Biochemist: The target is the cyclin-dependent kinases regulatory subunit from Alveolata.

Target sequence: MPHYPDEIEYSEKYVDDRFEYRHVLLPKAVAKDMYKLTGAKRLLEEDEWRNLGVTQSRGWAHYEIHRPEPHILLFRRLLGTDPQTGKVPDAKVADAAAGAGRQ

Starting binder: SIPGMEEYGLEKDGHKIYLYKIEDEYYIFAQLGKIIVLIEFDKNGEIVKTSSKKFAKILKKFLKKIAKLFEEKKPKELEKILEEIYKELKKASQ

Folding the sequences together gives this model.
Amino acid sequence: MPHYPDEIEYSEKYVDDRFEYRHVLLPKAVAKDMYKLTGAKRLLEEDEWRNLGVTQSRGWAHYEIHRPEPHILLFRRLLGTDPQTGKVPDAKVADAAAGAGRQ
Amino acid sequence: SIPGMEEYGLEKDGHKIYLYKIEDEYYIFAQLGKIIVLIEFDKNGEIVKTSSKKFAKILKKFLKKIAKLFEEKKPKELEKILEEIYKELKKASQ
């Protein structure tokens, strides 16, 4: 039986060696709008899930459909993503920042 | 609504735990108040992804057995392991 929260619910983040992840649970009415938009057959673009009411920092991608309950949106972004720009800092910038912090 | 999906659930004291199997993919969904736990794992009990390292670590000992019980079509044993999972998650959530 699908689980639908009363409000959009956001998980804690979890990580592997390349990505950080989060999932977001949509209420039933919002899930219905998502089904109307995509049929749960394709991933949501950033503007699409923001228009559904999902509020989170930049760089997150809806990267996989959670097959048992597609209204549980699976998000990931690369480790080191700047939450304000949604981009990974330039390797040269990262080296400068790391050098400053090592001393 | 996915063809061939198998589901076993426990709802107790306003908490929910569900085990799913779709083809060779296995899932745990749990809601304990505001705590949401999602675990995807394979038939060998290896975790593919999870929403919580803490709860995934606690439940890791059950994962291979869950997959085996689905494969062997053991609904009574799946119900028993749901109760065990509930106890572990409830204890860990306090």
């Amino acid at each position: 039986m699908p689980h639908y929260p009363d409000e959009i619910e956001y998980s804690e983040k979890y990580v592997d060696d390349r990505f950080e992840y989060r999932h977001v649970l949509l209420p039933k009415a919002v899930a219905k709008d998502m089904y109307k938009l995509t049929g749960a057959k394709r991933l949501l673009e950033e503007d699409e899930w923001r228009n559904l009411g999902v509020t989170q920092s930049r760089g997150w991608a809806h990267y996989e459909i959670h097959r048992p309950e597609p209204h549980i949106l699976l998000f990931r972004r690369l480790l080191g993503t700047d939450p304000q720009t949604g981009k990974v800092p330039d390797a040269k910038v990262a080296d400068a920042a790391a050098g400053a912090g090592r001393q | 609504s996915i063809p061939g999906m198998e589901e076993y659930g426990l709802e107790k004291d306003g908490h929910k735990i569900y085990l799913y199997k779709i083809e060779d993919e296995y899932y745990i969904f749990a809601q304990l108040g505001k705590i949401i736990v999602l675990i995807e794992f394979d038939k060998n009990g290896e975790i593919v992804k999870t929403s919580s390292k803490k709860f995934a670590k606690i439940l890791k000992k059950f994962l291979k057995k869950i997959a085996k019980l689905f494969e062997e079509k053991k609904p009574k044993e799946l119900e028993k392991i749901l109760e065990e999972i509930y106890k572990e998650l409830k204890k860990a959530s306090q």

Structural biologist: The structures and binding outcomes here are all predictions, with no measurements behind them.

Biochemist: What does Q31S with T50N do to the binder's affinity?

Structural biologist: Nothing meaningful; predicted affinity holds steady, and neither substitution is kept. The binder loses Gln31's hydrogen bond to target His3 and Thr50's glancing contact with target Tyr14, so both interactions seem dispensable.

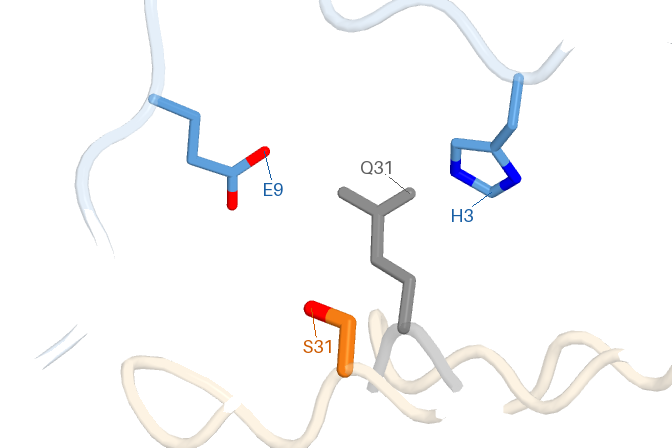
Q31S near target His3 and Glu9, with the old side chain gray, the new one orange and target residues blue. Only one of the repeated predictions is pictured each time, with dashes for its possible hydrogen bonds; the text goes by what most predictions agree on, which may be fewer bonds.

Biochemist: What verdict would you give E23I with E25D?

Structural biologist: Unfavourable; predicted binding goes down. Both binder glutamates form salt bridges with target Arg67. The variant has no reliable placement, but removing one charge and shortening the other's reach plausibly weakens that pairing.

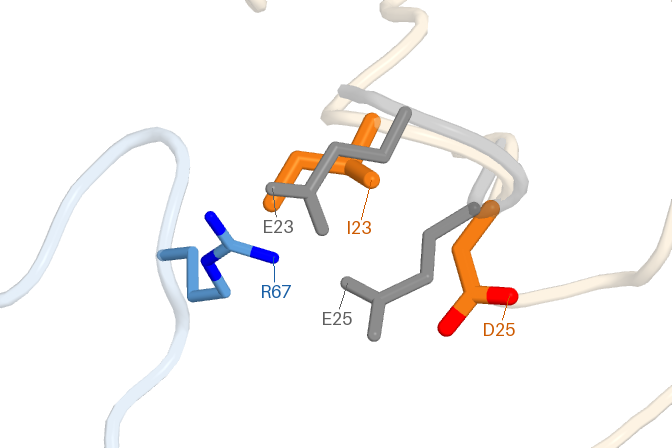
E23I and E25D near target Arg67, overlaid on the earlier pose.

Biochemist: Does the variant with Y27I and F29H bind more tightly than the running best?

Structural biologist: No; modelled binding is weaker. Binder Tyr27 rests against target His66 and Pro68, and binder Phe29 against target His3 and Ile72. The new arrangement is uncertain, though smaller side chains may cover these surfaces less well.

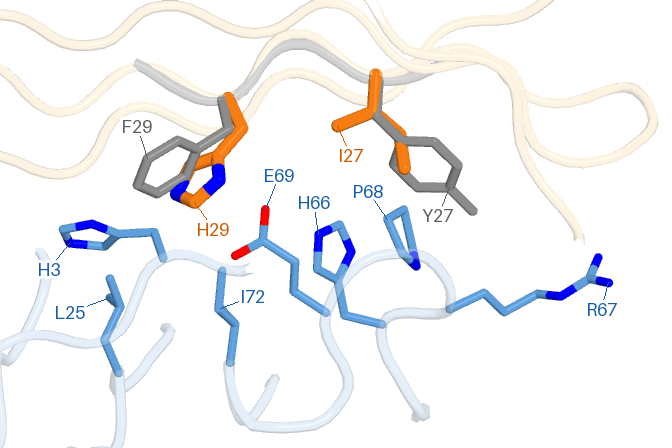
Y27I and F29H on the earlier pose, near target His3, His66, Pro68 and Ile72.

Biochemist: Is there any binding benefit from I36F with S51N?

Structural biologist: No predicted benefit, no harm. Binder Phe36 keeps isoleucine's contacts with target His23 and Leu25 and adds Ser11. Binder Asn51 stays against target Tyr14 and adds a hydrogen bond to His23. The extra contacts bring no evident gain.

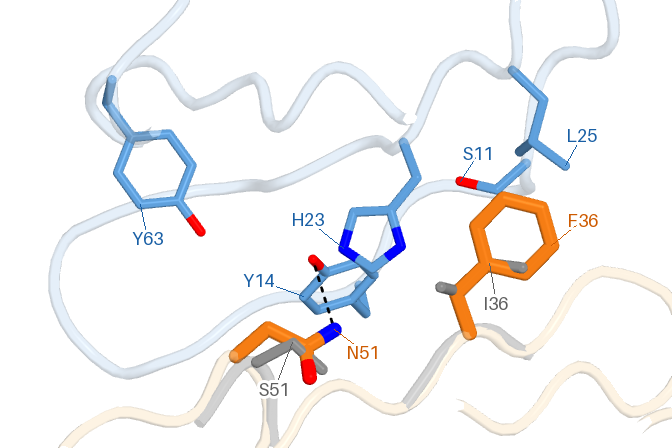
I36F and S51N near target Ser11, Tyr14, His23 and Leu25, with the old binder overlaid on the new pose.

Biochemist: How does I22V with S51M affect affinity?

Structural biologist: Computed affinity holds steady, so the starting design remains the running best. Binder Met51 trades target Tyr14 for Tyr21, His23, Tyr63 and Leu74, while binder Val22 only grazes target Arg67 and Pro68, where isoleucine packs. A gain and a loss may cancel, or neither may matter.

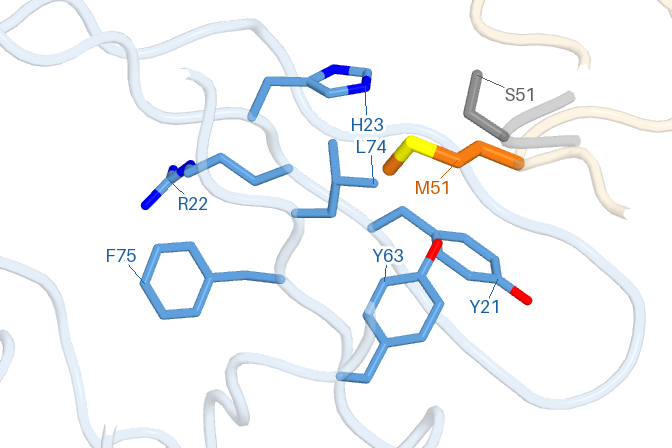
S51M near target Tyr21, His23, Tyr63 and Leu74, with the old binder overlaid on the new pose.

Biochemist: What is your verdict on F29R, D42N and K68E together?

Structural biologist: Favourable; predicted binding rises greatly, and all three carry forward. On the binder's third strand, Arg29 retains phenylalanine's contact with target Ile72, hydrogen-bonds to the His3 backbone and forms a salt bridge with Glu69. Binder Glu7 and Lys34 also gain hydrogen bonds, to target His3 and Glu12 respectively. Binder positions 42 and 68 make no lasting contact, so arginine is a tempting explanation, but its effect isn't isolated.

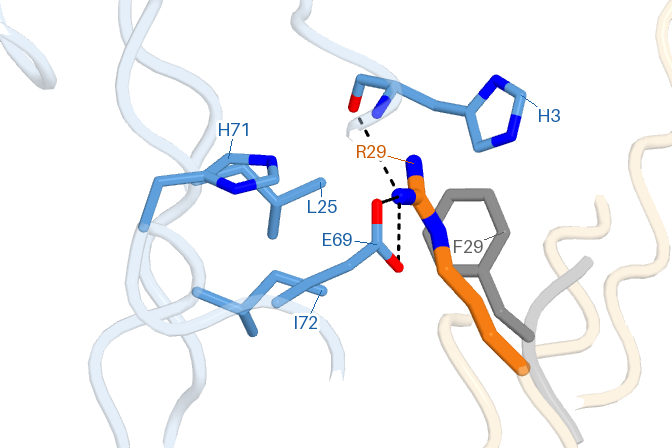
F29R near target His3, Glu69 and Ile72.

Biochemist: Does L38Q with K49G bind more tightly than the running best?

Structural biologist: No; predicted binding is far weaker, with no dependable pose. Binder Leu38 lies against target His23 and His66, and binder Lys49 pairs with target Glu64. Losing the nonpolar packing, the salt bridge or both could be responsible.

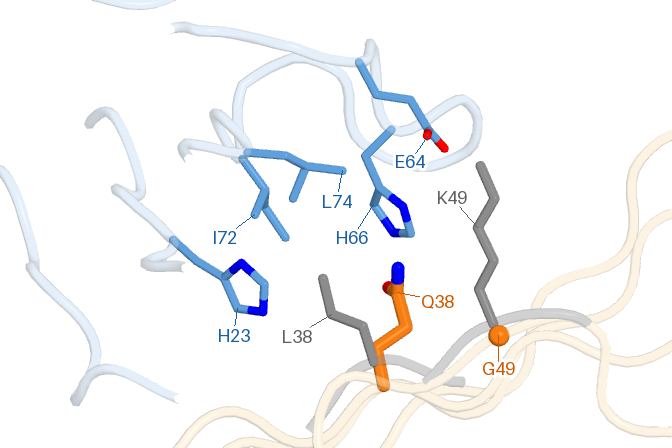
L38Q and K49G on the earlier pose, near target His23, Glu64 and His66.

Biochemist: Any benefit from Y20I with K34N?

Structural biologist: None; it's a large predicted liability. On the binder's second strand, Ile20 still touches target Pro68 but loses tyrosine's packing and hydrogen bond with Glu69. Binder Asn34 contacts target Glu12 without the former backbone-to-backbone bond, and binder Met5 leaves target Pro68. Any of these could contribute.

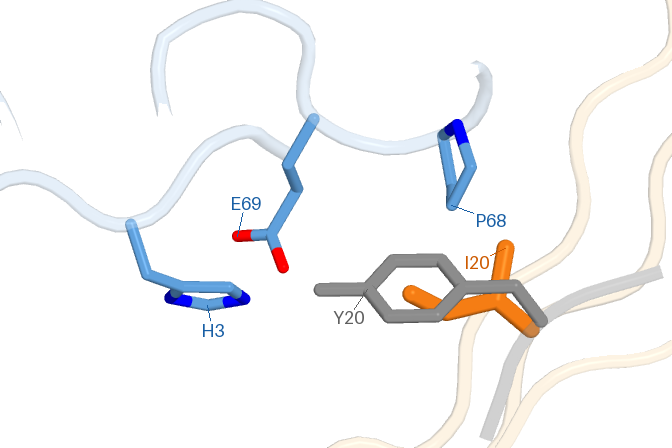
Y20I near target Pro68 and Glu69.

Biochemist: What does Y20R with K34R do to affinity?

Structural biologist: It lowers predicted affinity. Binder Arg20 forms a salt bridge with target Glu69 but gives up Pro68, while binder Arg34 loses the backbone bond and merely brushes target Glu12. The new charge pair apparently cannot cover those losses.

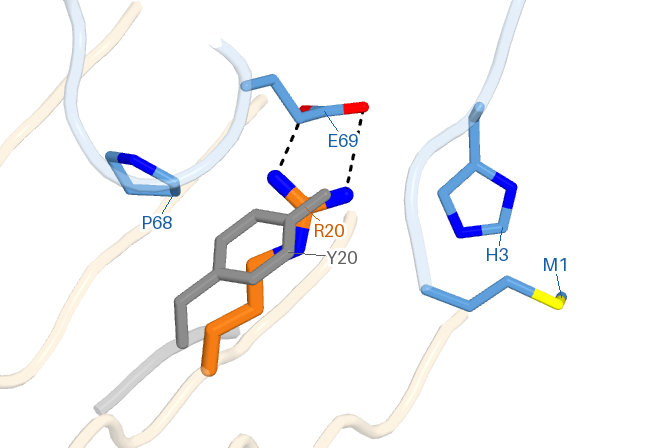
Y20R near target Pro68 and Glu69.

Biochemist: How would you judge S51N alone?

Structural biologist: Neutral; computed binding is flat, and serine stays. This binder loop position switches from target Tyr14 to His23, while binder Ile36 loses its contact with that histidine. It looks like an even exchange.

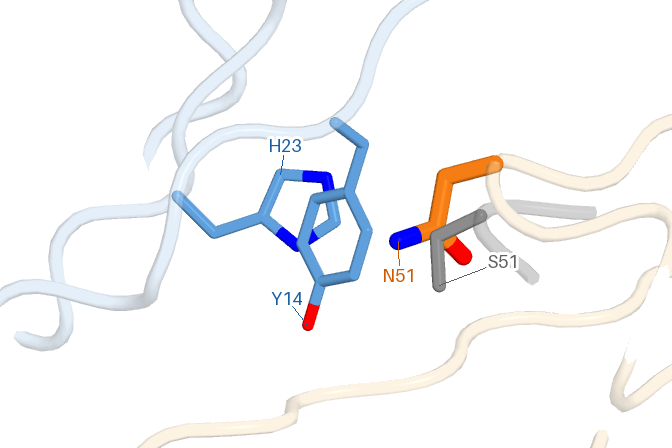
S51N near target Tyr14 and His23.

Biochemist: Is binding tighter with Y18T and K34Y?

Structural biologist: No; it is predicted to be far weaker. In the running best, binder Tyr18 leans on target His3, and binder Lys34 bonds backbone to backbone with target Glu12. The variant cannot be placed reliably, so lost aromatic packing and a disturbed loop are only possibilities.

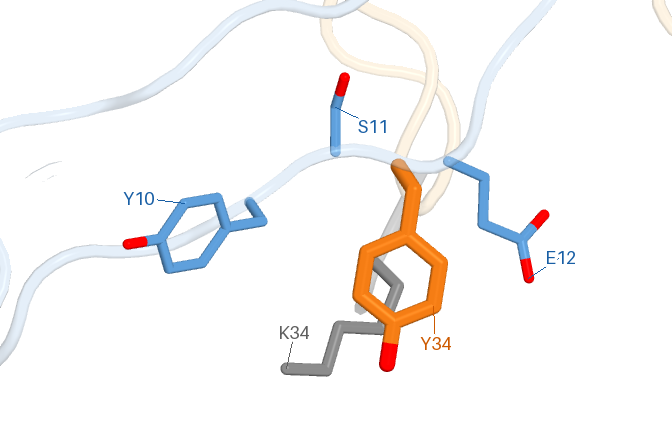
K34Y near target Tyr10, Ser11 and Glu12.

Biochemist: Does I36V bring any benefit?

Structural biologist: Yes, a predicted benefit, and it joins the running best. On the binder's fourth strand, Val36 keeps target Ser11 and His23, loses Leu25 and gains a backbone hydrogen bond to His23. Trimming the side chain may let the strand settle into a better position.

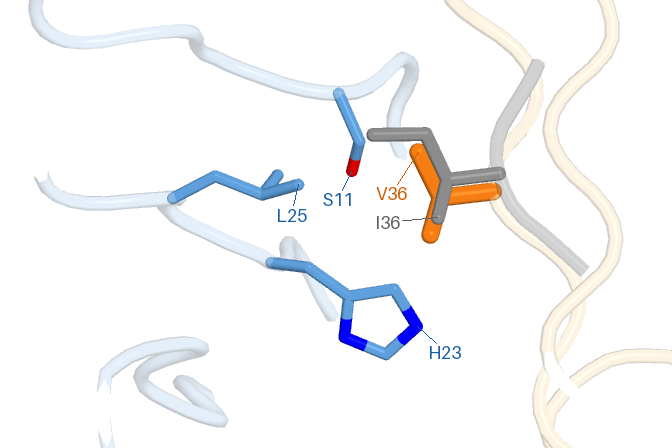
I36V near target Ser11, His23 and Leu25.

Biochemist: What happens to affinity with Y27E and V36L?

Structural biologist: Predicted affinity falls sharply, and no trustworthy pose emerges. The binder swaps the ring lying against target His66 and Pro68 for an acid, and enlarges its residue beside target Ser11 and His23. The two effects can't be separated.

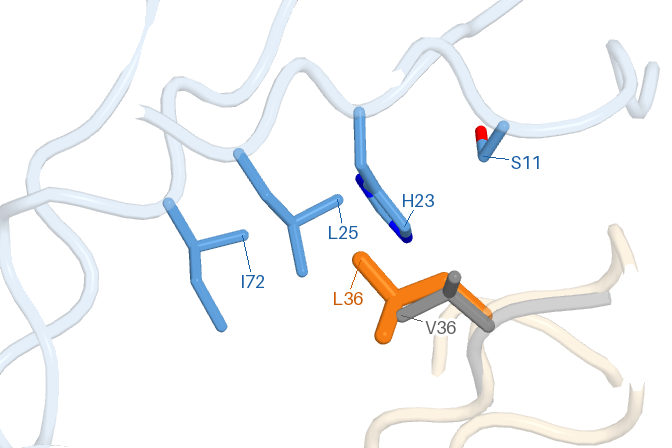
V36L on the earlier pose, near target Ser11, His23 and Leu25.

Biochemist: What verdict does E7I get?

Structural biologist: Unfavourable; modelled binding drops steeply. Glu7, on the binder's first strand, hydrogen-bonds to the target's Met1 backbone and His3. Isoleucine's side chain can make neither bond and only skims Met1. Binder Lys16 picks up contact with target His3, but that seems a poor replacement for the polar bonds.

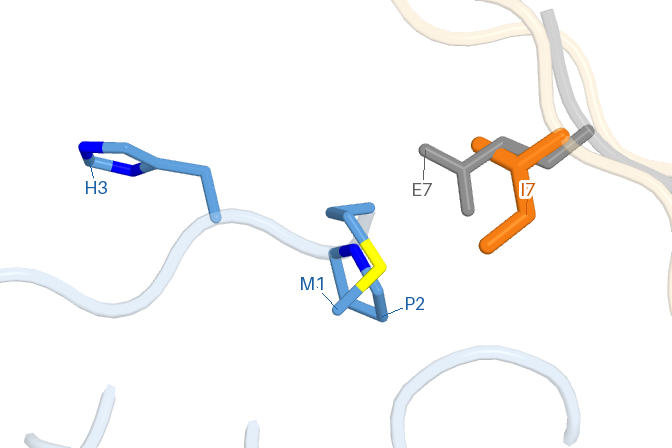
E7I near target Met1, Pro2 and His3.

Biochemist: Does D13E with V36Q bind more tightly than the running best?

Structural biologist: Yes, it is predicted to, and both substitutions are kept. Binder Gln36 exchanges valine's contacts with target Ser11 and His23 for a hydrogen bond to Glu9 and packing against Leu25. Its longer, polar side chain may suit this mixed surface. Binder position 13 has no stable contact either way, but could still contribute.

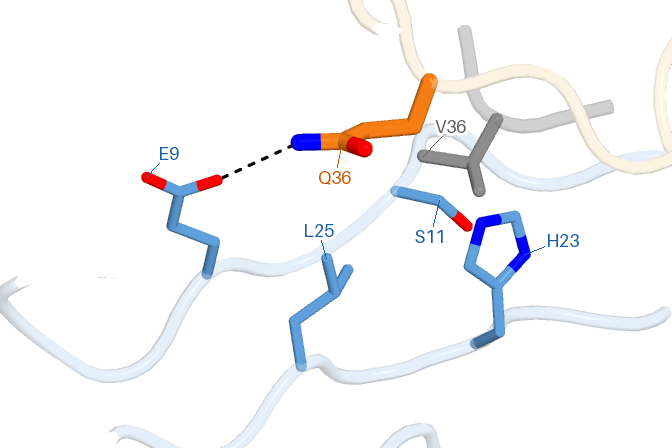
V36Q near target Glu9, Ser11, His23 and Leu25.

Biochemist: Any benefit from I22K, E23L and Y27D together?

Structural biologist: None; they are a severe predicted liability. The original binder residues surround target His66, Arg67 and Pro68, with Ile22 and Tyr27 supplying packing and Glu23 a salt bridge. The variant's placement is unresolved, but charging both packing residues and removing the acid probably mismatches this loop.

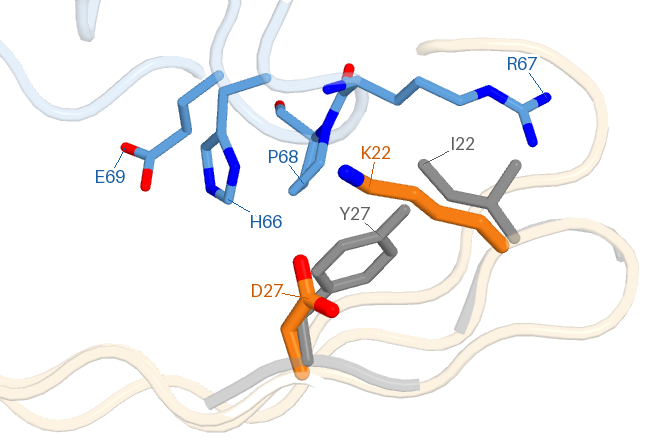
I22K and Y27D on the earlier pose, near target His66, Arg67 and Pro68.

Biochemist: What does Y20L do to affinity?

Structural biologist: It greatly lowers computed affinity. Binder Leu20 keeps target Pro68 but loses Glu69. Binder Ile22 also slips off target Pro68, while binder Ile2 gains target Pro70. Taken with the isoleucine and arginine variants, this suggests tyrosine suits the site by packing against the proline and bonding to the glutamate at once.

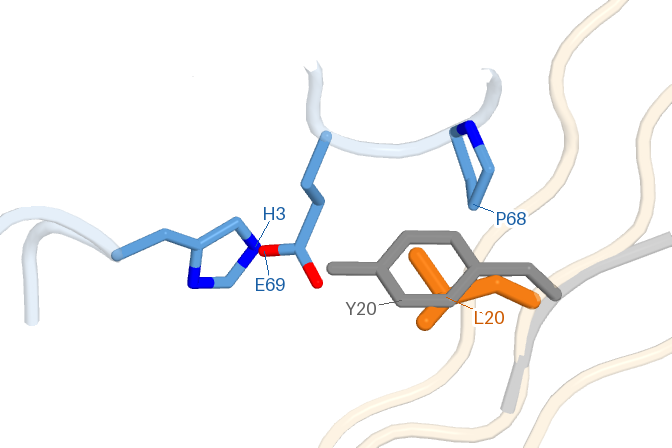
Y20L near target Pro68 and Glu69.

Biochemist: What verdict would you give E40K with E46A?

Structural biologist: Favourable; predicted binding goes up, and both are kept. Binder Glu40, on the fourth strand, sits close to target Glu64, so reversing its charge may relieve repulsion, although Lys40 makes no steady contact. Neither does binder position 46, whose share is unknown. Elsewhere, binder Lys34 engages target Ser11 and Glu12, and binder Gln36 bonds to target His23, while binder Glu25 and Tyr27 lose target Arg67 and His66 respectively.

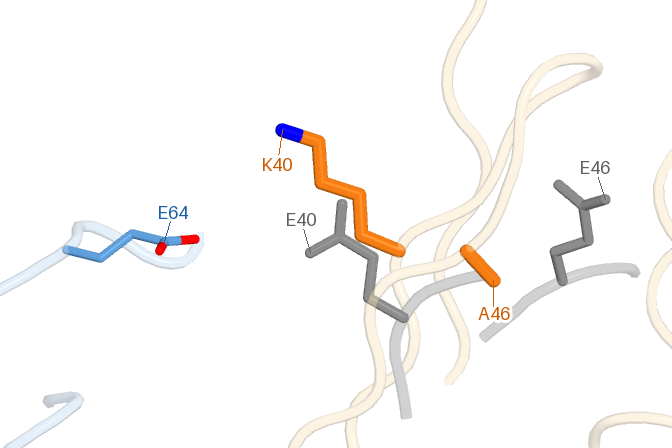
E40K and E46A with target Glu64.

Biochemist: Which design comes out best overall?

Structural biologist: The one carrying D13E, F29R, I36Q, E40K, D42N, E46A and K68E. It is predicted to bind far better than the start, with a confidently modelled interface.

Its sequence is: SIPGMEEYGLEKEGHKIYLYKIEDEYYIRAQLGKIQVLIKFNKNGAIVKTSSKKFAKILKKFLKKIAELFEEKKPKELEKILEEIYKELKKASQ

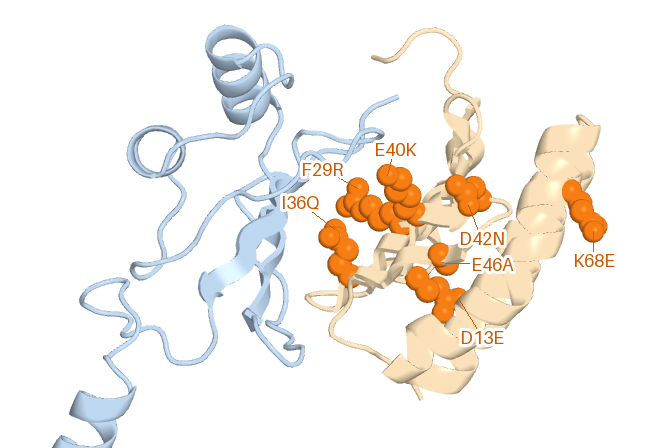
The final complex, with the target pale blue, the binder pale orange and side chains that differ from the start as orange spheres.

Biochemist: So what does this target want from a binder?

Structural biologist: The predictions favour packing combined with matched polar groups around the target's stretch from Glu64 to Glu69. The clearest case is binder Tyr20, whose ring and hydroxyl serve target Pro68 and Glu69. Binder Glu7 is similarly well supported as a hydrogen-bond acceptor for target Met1 and His3.

Evidence from combined substitutions is less direct. In the binder, it favours aromatic rings at 18 and 27, nonpolar residues at 22 and 38, and an acid at 23 facing target Arg67. It also favours arginine at 29 for target Glu69, lysine at 49 for target Glu64, and preserving binder Lys34's backbone bond to target Glu12. Binder position 36 does best with glutamine, which can both pack and hydrogen-bond, while 31 and 51 tolerate the changes tried.

The predictions argue against purely aliphatic replacements at binder positions 7 and 20 and, more tentatively, against acids at 27 or 40. Extra contacts alone are no assurance of better predicted binding.